Edits to a minibinder against a DUF7738 domain-containing protein from Bacteroidaceae

The binder covers a surface of the target made up of a helix, a set of strands and the loops around them, where aromatic and aliphatic side chains lie among acidic and basic ones. All structures and outcomes described here are predictions from a structural model and have not been verified by experiment.

Target sequence: MTYNGKPFMPGMSIGELCEIFGHYERLAEPGIFIWDSMGIIMVSHDESGKGSAPVSRIMINWNIELSGFITDEDLKWLKNRCPRQYFTGKMIVGGAVLGRGMHMDDFLKKTNLKFNNNPFPLLYYCHLHDWDYTKAPIHRREEYYTYRIRKSEDGNDIENFDIAINSRGFGDPPYEGPEYEKYINHLD

Starting binder, 68 residues: RPLTLDELLERMAEVLAEAGISEEEIERIVAQAVESARLAGIDDPDSRRIHVILFQKHALREHAKAQQ

Modelled complex:
Amino acid sequence: MTYNGKPFMPGMSIGELCEIFGHYERLAEPGIFIWDSMGIIMVSHDESGKGSAPVSRIMINWNIELSGFITDEDLKWLKNRCPRQYFTGKMIVGGAVLGRGMHMDDFLKKTNLKFNNNPFPLLYYCHLHDWDYTKAPIHRREEYYTYRIRKSEDGNDIENFDIAINSRGFGDPPYEGPEYEKYINHLD
Amino acid sequence: RPLTLDELLERMAEVLAEAGISEEEIERIVAQAVESARLAGIDDPDSRRIHVILFQKHALREHAKAQQ
């Protein structure tokens, strides 16, 4: 993925990602970094809050509508995590622009990535790795990532997306082993 | 301590039942949420909770539309 001509992916440190996006504006919790003005969330499970561990997930336009159908407990939890503004920049995903107001079908036609529709009909996903575990070494980062794109309830517009490092235990074999563990731990 | 996916789904099922969604439909929604998370690689605690919240919101929204 690129932003302002600079390549980025999960697995980079929060310091490296701040060089690309500017300093984060808020901590929701240790390891949960919010750019309220940019519509960005980054997740690292570094309990120190110093950001030395790699970022495992980058989330764009996660401004979930908070009206109706959400419990008071979940609403409080979401308000702590939701950025205040939408992302207004441009992301390049599989050679196609991904941004606010883009029609899902237009993006899917233009990108060179093969997205699958999910049993949750608003969700599309793309695994960036050869699922033949024996052929895809873990330190080839693009091969171990998952893009997820969600469309709006009432239209075909892209609402939000994220990219994460694939985690072991997701039902596609095999998700664990020295290659995966080396990648996750080595980035520190 | 973060809730597990099973704990999150149990909470969702209770909310759906309170809204009047049938037990049979709730079982189908829960199974669909499990399979959707598995296929899309949704495994960290924050992602799981957001996923279940969105599933719940979608289910309740669809149920409310059917009541009209």

The binder's third helix makes most of the contacts, lying against target Phe69, Trp77 and Phe120. Its second helix and the following loop meet target Pro119, Tyr125 and Arg148, and its first helix reaches target Glu73. Edits always refer to the binder. Each design is compared with the template, meaning the best design so far, which is initially the starting sequence.

For the design with Arg49Lys and Leu54Phe, the predicted verdict is an equivalent binder. Lys49 keeps neither the arginine's salt bridge to target Asp74 nor its contact with Trp77. Phe54 stays against target Arg150 but exchanges Trp62 and Phe120 for Ile64. The binder shifts, bringing its N-terminus against the target helix, which may offset the losses. The template is unchanged.

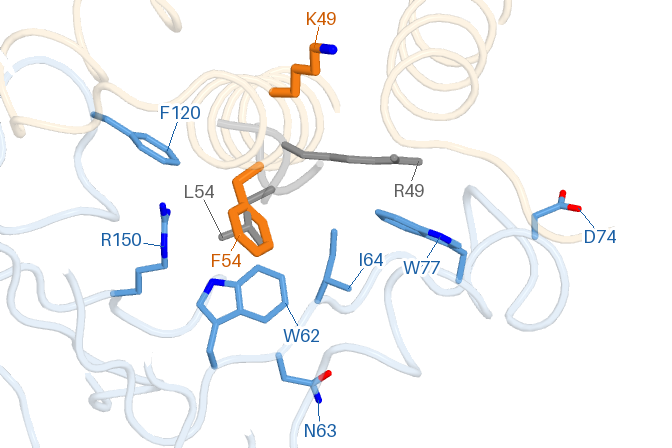
Leu54Phe and Arg49Lys near target Ile64, Asp74, Trp77 and Arg150, with old side chains gray, new ones orange and target residues blue. Only one of the repeated predictions is pictured each time, with dashes for its possible hydrogen bonds; the description keeps to bonds found in a majority of the models.

With Ala40Arg and Ile53Arg, binding is predicted to be far worse than the template's. The design cannot be placed reliably, so its contacts are unknown. In the template, Ala40 rests on target Tyr125, and Ile53 sits among target Ile70, Asp74, Trp77 and Leu78. Long, charged side chains plausibly fit poorly in these largely nonpolar sites.

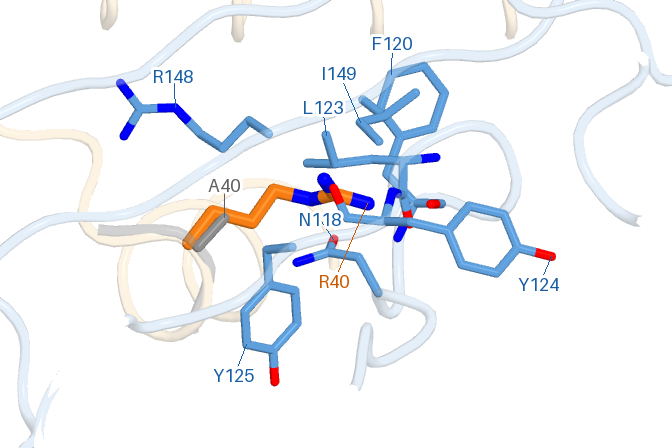
Ala40Arg, overlaid on the template pose, with target Leu123, Tyr125 and Arg148.

Carrying Arg49Val and His58Arg, the binder is expected to bind much less readily. Val49 loses the salt bridge to target Asp74 and only grazes Trp77. Arg58 still touches target Phe120 but lacks the histidine's hydrogen bond to Glu153, despite offering a complementary charge. The binder also moves, separating its Ser47 from target Arg57.

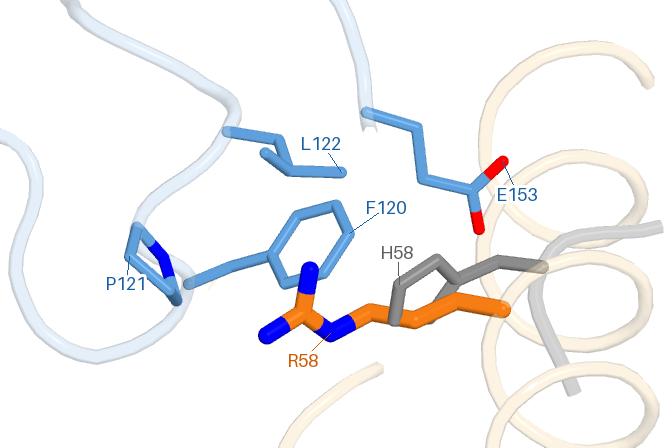
His58Arg with target Phe120, Pro121, Leu122 and Glu153.

The pairing of Asp43Ile and Leu54Tyr gives a severely impaired binder in the prediction. No dependable complex emerges. Asp43 originally lies against target Phe170, and Leu54 against target Trp62, Phe120 and Arg150. Since phenylalanine was tolerated at position 54, the difficulty may be burial of the tyrosine hydroxyl, or the hydrophobic substitution in the loop.

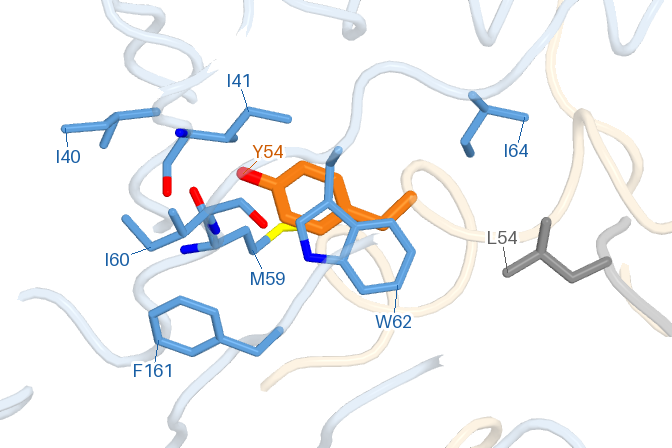
Leu54Tyr, overlaid on the template pose, with target Met59, Trp62 and Ile64.

For Ile42Lys with Asp44His, computed binding is far worse. The binder's position is again uncertain. The template's Ile42 leans on target Arg148, while its Asp44 only brushes target His45, Arg57 and Phe170. Adding a positive charge and removing a negative one beside these arginines could be electrostatically unfavorable.

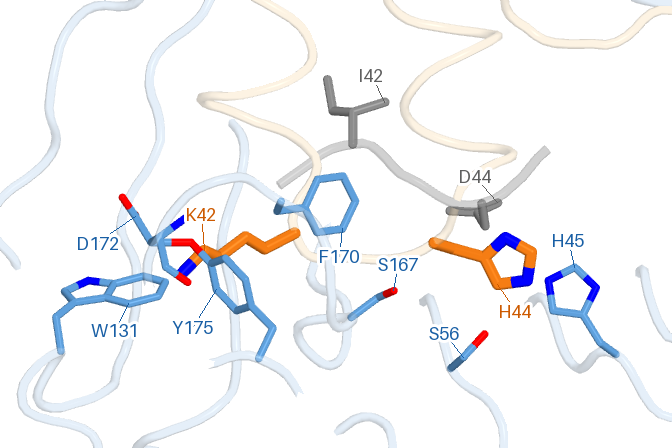
Ile42Lys and Asp44His, overlaid on the template pose, with target His45, Phe170 and Asp172.

Edited to Ile42Ser and Ser47Ala, the binder is predicted to engage the target much less readily. Ser42 hydrogen-bonds to target Tyr144 but leaves Arg148, which also loses its hydrogen bond to the backbone of binder Gly41. Ala47 has no hydroxyl to offer target Arg57. New contacts from the binder's N-terminus and Asp43 apparently do not make up for the loosened hold on these arginines.

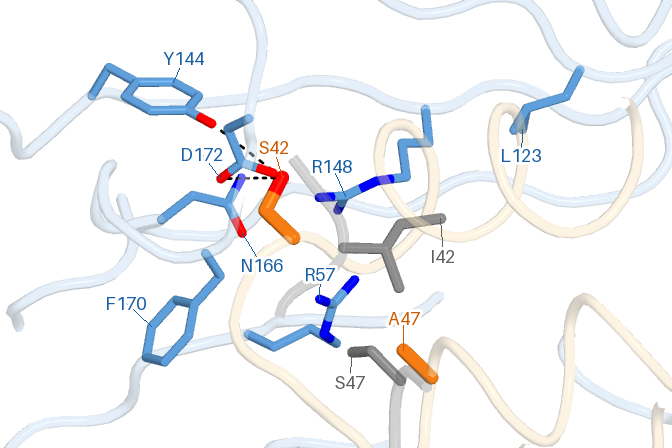
Ile42Ser and Ser47Ala with target Arg57, Tyr144 and Arg148.

The predicted verdict on Leu39Gly with Leu54Ala is an impaired binder. Gly39 retains the backbone hydrogen bond to target His127 but has no side chain to cover Pro119 and Tyr125. Ala54 scarcely reaches target Ile64 and Phe120, and the binder shifts. Both edits remove nonpolar bulk from the interface, a likely source of the decline.

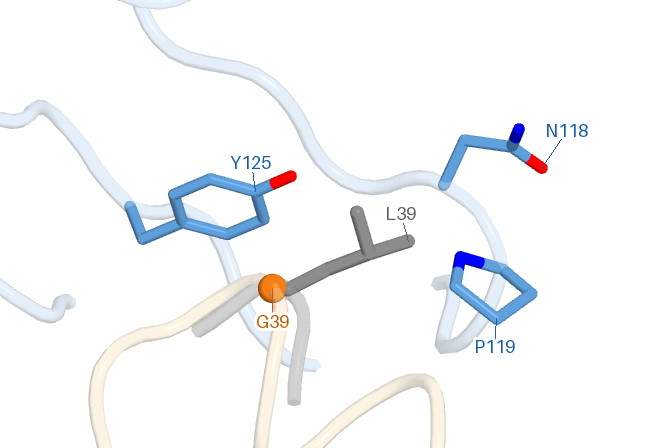
Leu39Gly with target Asn118, Pro119 and Tyr125.

Ser47Glu combined with His58Ser is computed to bind worse than the template. Glu47 forms salt bridges with target Arg57 and Arg148, but also approaches the like charge of Asp162. Ser58 keeps contact with target Phe120 and loses Glu153, while binder Asp46 loses its salt bridge to target Arg81. The new ion pairs seem insufficient to cover these costs.

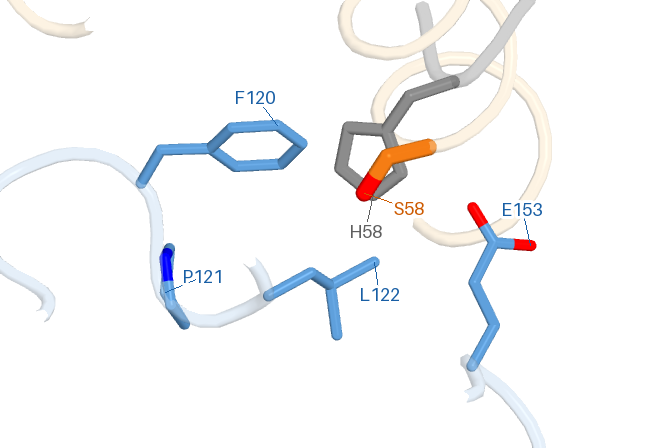
His58Ser with target Phe120, Pro121, Leu122 and Glu153.

With Asp43Pro and His58Asn, the binder is expected to bind far less readily. The model finds no convincing placement. Proline could restrict the loop where Asp43 met target Phe170, and asparagine lacks the ring that His58 set against target Phe120 and Glu153. Either edit might be responsible.

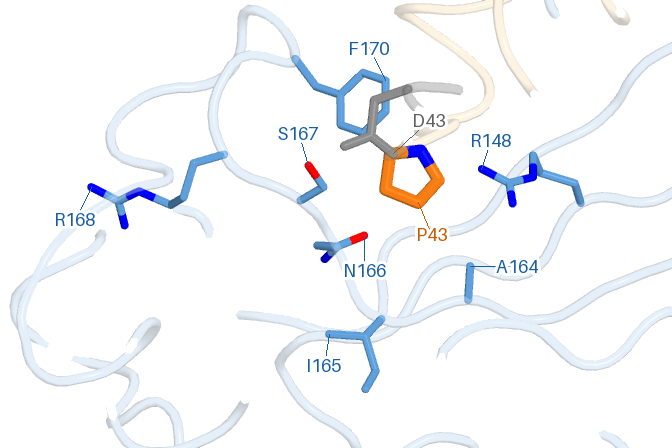
Asp43Pro, overlaid on the template pose, with target Arg148, Asn166 and Phe170.

The design with Asp44Tyr and Glu62Ile is predicted to be a greatly impaired binder. Its bound arrangement is unresolved, and the template's contacts do not explain why: Asp44 hardly meets the target, and Glu62 lies near the like charge of target Glu153. One possibility is that Asp44 helps shape the binder's own loop.

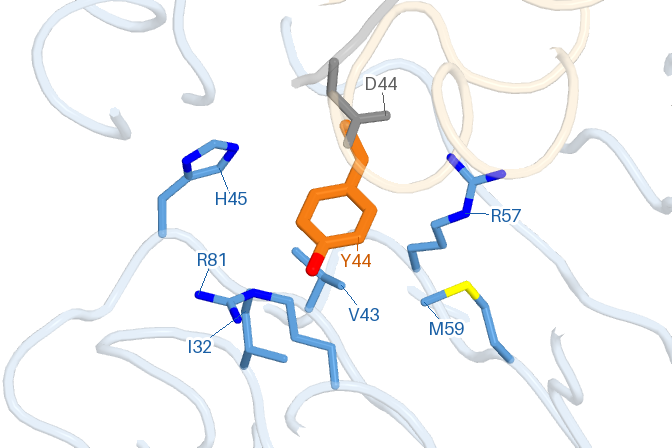
Asp44Tyr with target Val43, His45, Arg57 and Arg81.

For Ser47Ala with Arg49Leu, modelled binding is worse. Ala47 again forfeits the hydrogen bond to target Arg57. Leu49 preserves contact with target Trp77 but cannot pair with Asp74, and binder Ile53 slips away from target Leu78. Nonpolar contact alone appears not to replace these polar links.

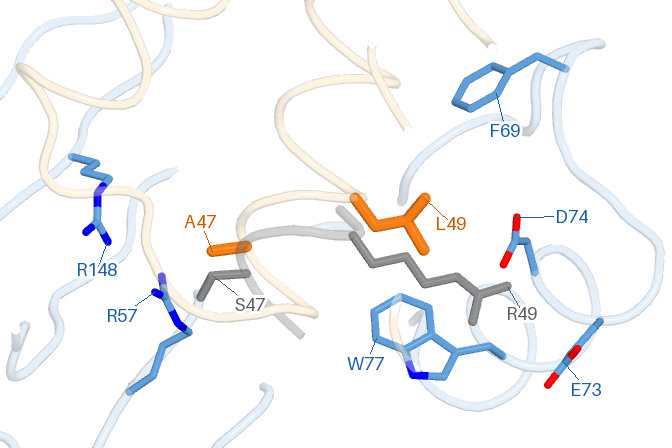
Arg49Leu and Ser47Ala with target Arg57, Asp74 and Trp77.

Given Arg11Lys and Gln56Arg, the binder is predicted to bind more readily. Lys11 maintains the salt bridge to target Glu73. Where Gln56 only skimmed target Phe69 and Thr71, Arg56 forms a salt bridge with Asp74, and neighboring binder Lys57 gains a hydrogen bond to the backbone of target Ser67. Extra positive charge at this acidic patch is the likeliest explanation, although the edits are not tested separately. This design becomes the template.

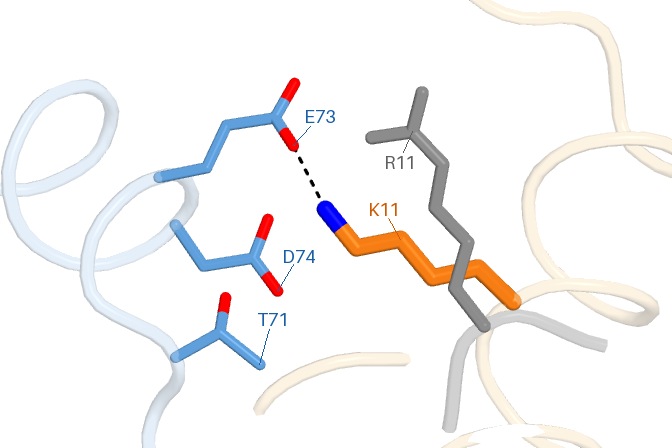
Arg11Lys with target Thr71, Glu73 and Asp74.

Ala40Glu together with Asp46Ala yields a predicted verdict of a strongly impaired binder. Glu40 pairs with target Arg148 and Arg150 but gives up the alanine's contact with Tyr125 and its backbone hydrogen bond to Arg148. Ala46 still touches target Trp77, while losing Ile32 and the salt bridge to Arg81. The binder shifts, suggesting that the new ion pairs come at the expense of the original fit.

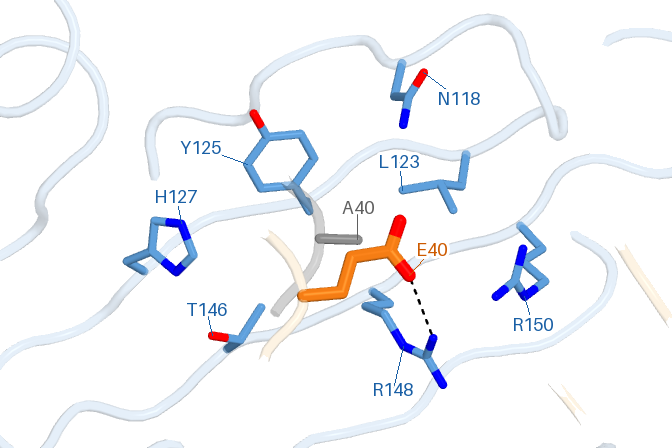
Ala40Glu with target Leu123, Tyr125, Arg148 and Arg150.

Against the template, Arg49His with Ile53Phe is predicted to bind worse. His49 touches target Glu73, Trp77 and Leu78, but its link to Asp74 is now a hydrogen bond instead of a salt bridge. Phe53 reaches target Leu66 and leaves Asp74 and Trp77. Binder Ile50 and His51 lose contact with target Trp77 and Phe120, respectively, so the rings may disturb how the third helix sits.

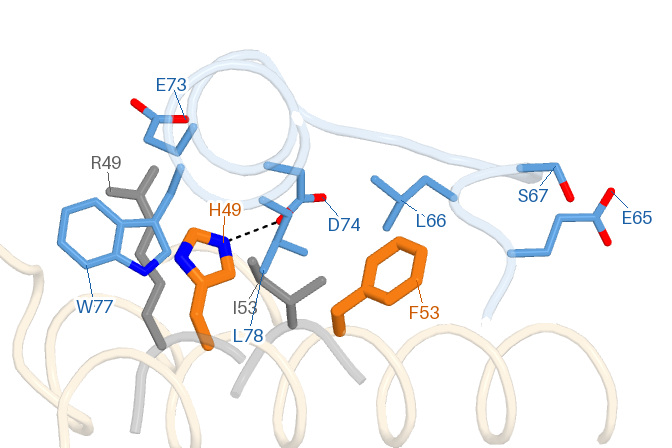
Ile53Phe and Arg49His with target Leu66, Asp74, Trp77 and Leu78.

Bearing Leu9Trp and Glu62Arg, the binder is expected to bind less readily. Position 9 makes no lasting target contact before or after the edit. Arg62 removes the like charge near target Glu153 but forms no stable interaction in its place. The contacts do not account for the decline, which might arise within the binder's fold.

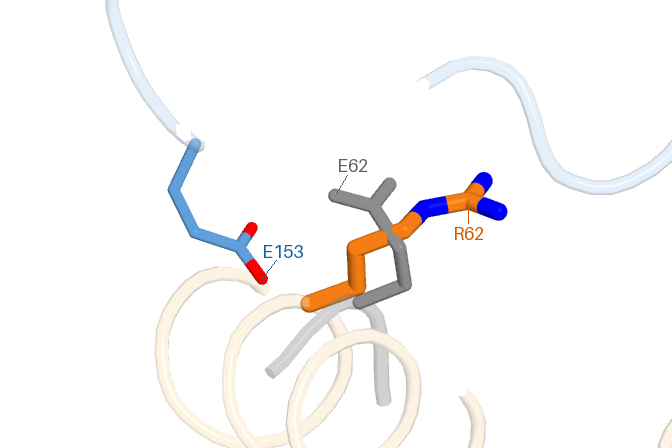
Glu62Arg with target Glu153.

For Ile50Ala with Leu54Phe, the predicted verdict is an improved binder. Ala50 releases target Trp62 but stays against Trp77. Leu54 makes only glancing contacts in this template, whereas Phe54 settles against target Ile64, Leu66, Leu78 and Arg150. Leu54Phe brought no net gain alongside Arg49Lys, so the ring may benefit from room freed one helical turn away, from retaining Arg49, or from the template's other edits. This design becomes the template.

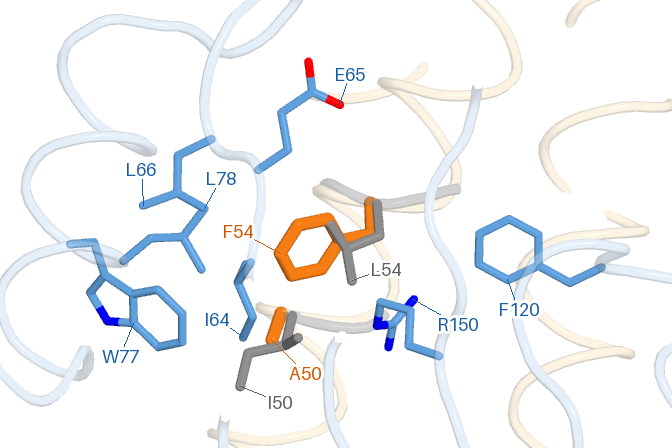
Leu54Phe and Ile50Ala with target Ile64, Leu66, Trp77, Leu78 and Arg150.

With Glu35Ala and Asp43Thr, the binder is predicted to bind about as before. Glu35 has no persistent target contact, and Ala35 only brushes target Pro119. Thr43, like the aspartate in this template, just reaches target Asn166. Both positions appear peripheral here, and the edits are not carried forward.

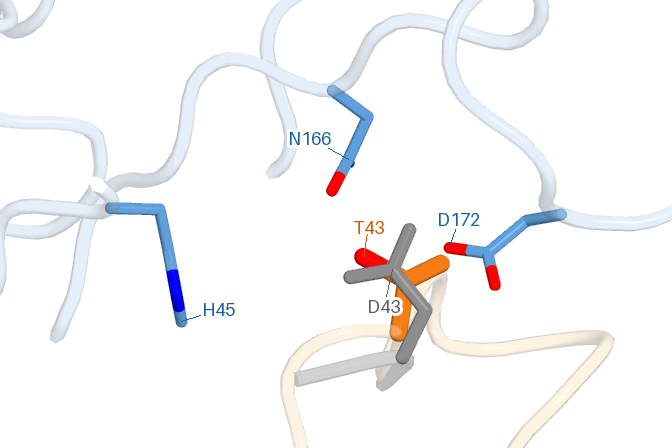
Asp43Thr with target His45, Asn166 and Asp172.

The best design overall carries Arg11Lys, Ile50Ala, Leu54Phe and Gln56Arg. It is predicted to bind better than the starting sequence, and its interface is modelled with confidence.

Final sequence: RPLTLDELLEKMAEVLAEAGISEEEIERIVAQAVESARLAGIDDPDSRRAHVIFFRKHALREHAKAQQ

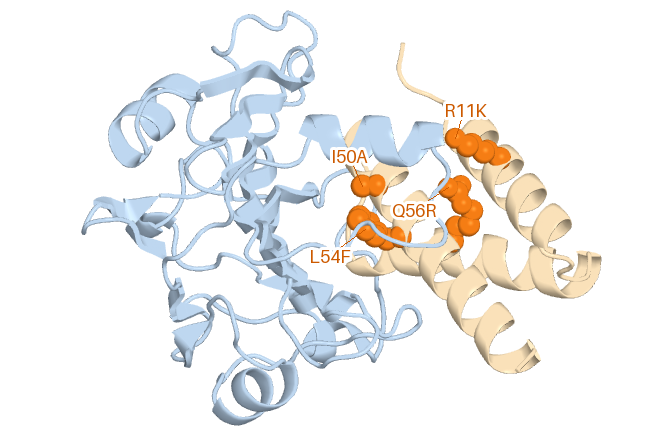
The final complex, with the target pale blue, the binder pale orange and side chains that differ from the start shown as orange spheres.

The predictions favor a binder whose third helix fills the target's nonpolar surface around Ile64, Leu66, Trp77 and Leu78, using Ile53 and a large hydrophobic Phe54 paired with a small Ala50. Beside this patch, they favor positive charge from binder Lys11, Arg49 and Arg56 toward target Glu73 and Asp74. The best design also keeps His58 against target Phe120 and Glu153, Asp46 paired with target Arg81, and Ser47 hydrogen-bonded to target Arg57. Binder Lys57, Leu60, Arg61 and Ala64 cover target Phe69, though none of these is varied. In the second helix and loop, the predictions favor nonpolar Leu39 and small Ala40 on target Tyr125, with Ile42 and the backbone of residues 40 and 41 holding target Arg148.

Because every design changes two residues, the cautions apply to combinations. Predicted binding falls in designs that put long charged side chains at binder position 40, arginine or phenylalanine at 53, polar residues at 42, or uncharged residues at 49, and in all those replacing Asp44, Ser47, His58 or Glu62. The predictions argue against adding salt bridges at the expense of existing fit, and against assuming that a residue with little target contact is free to change.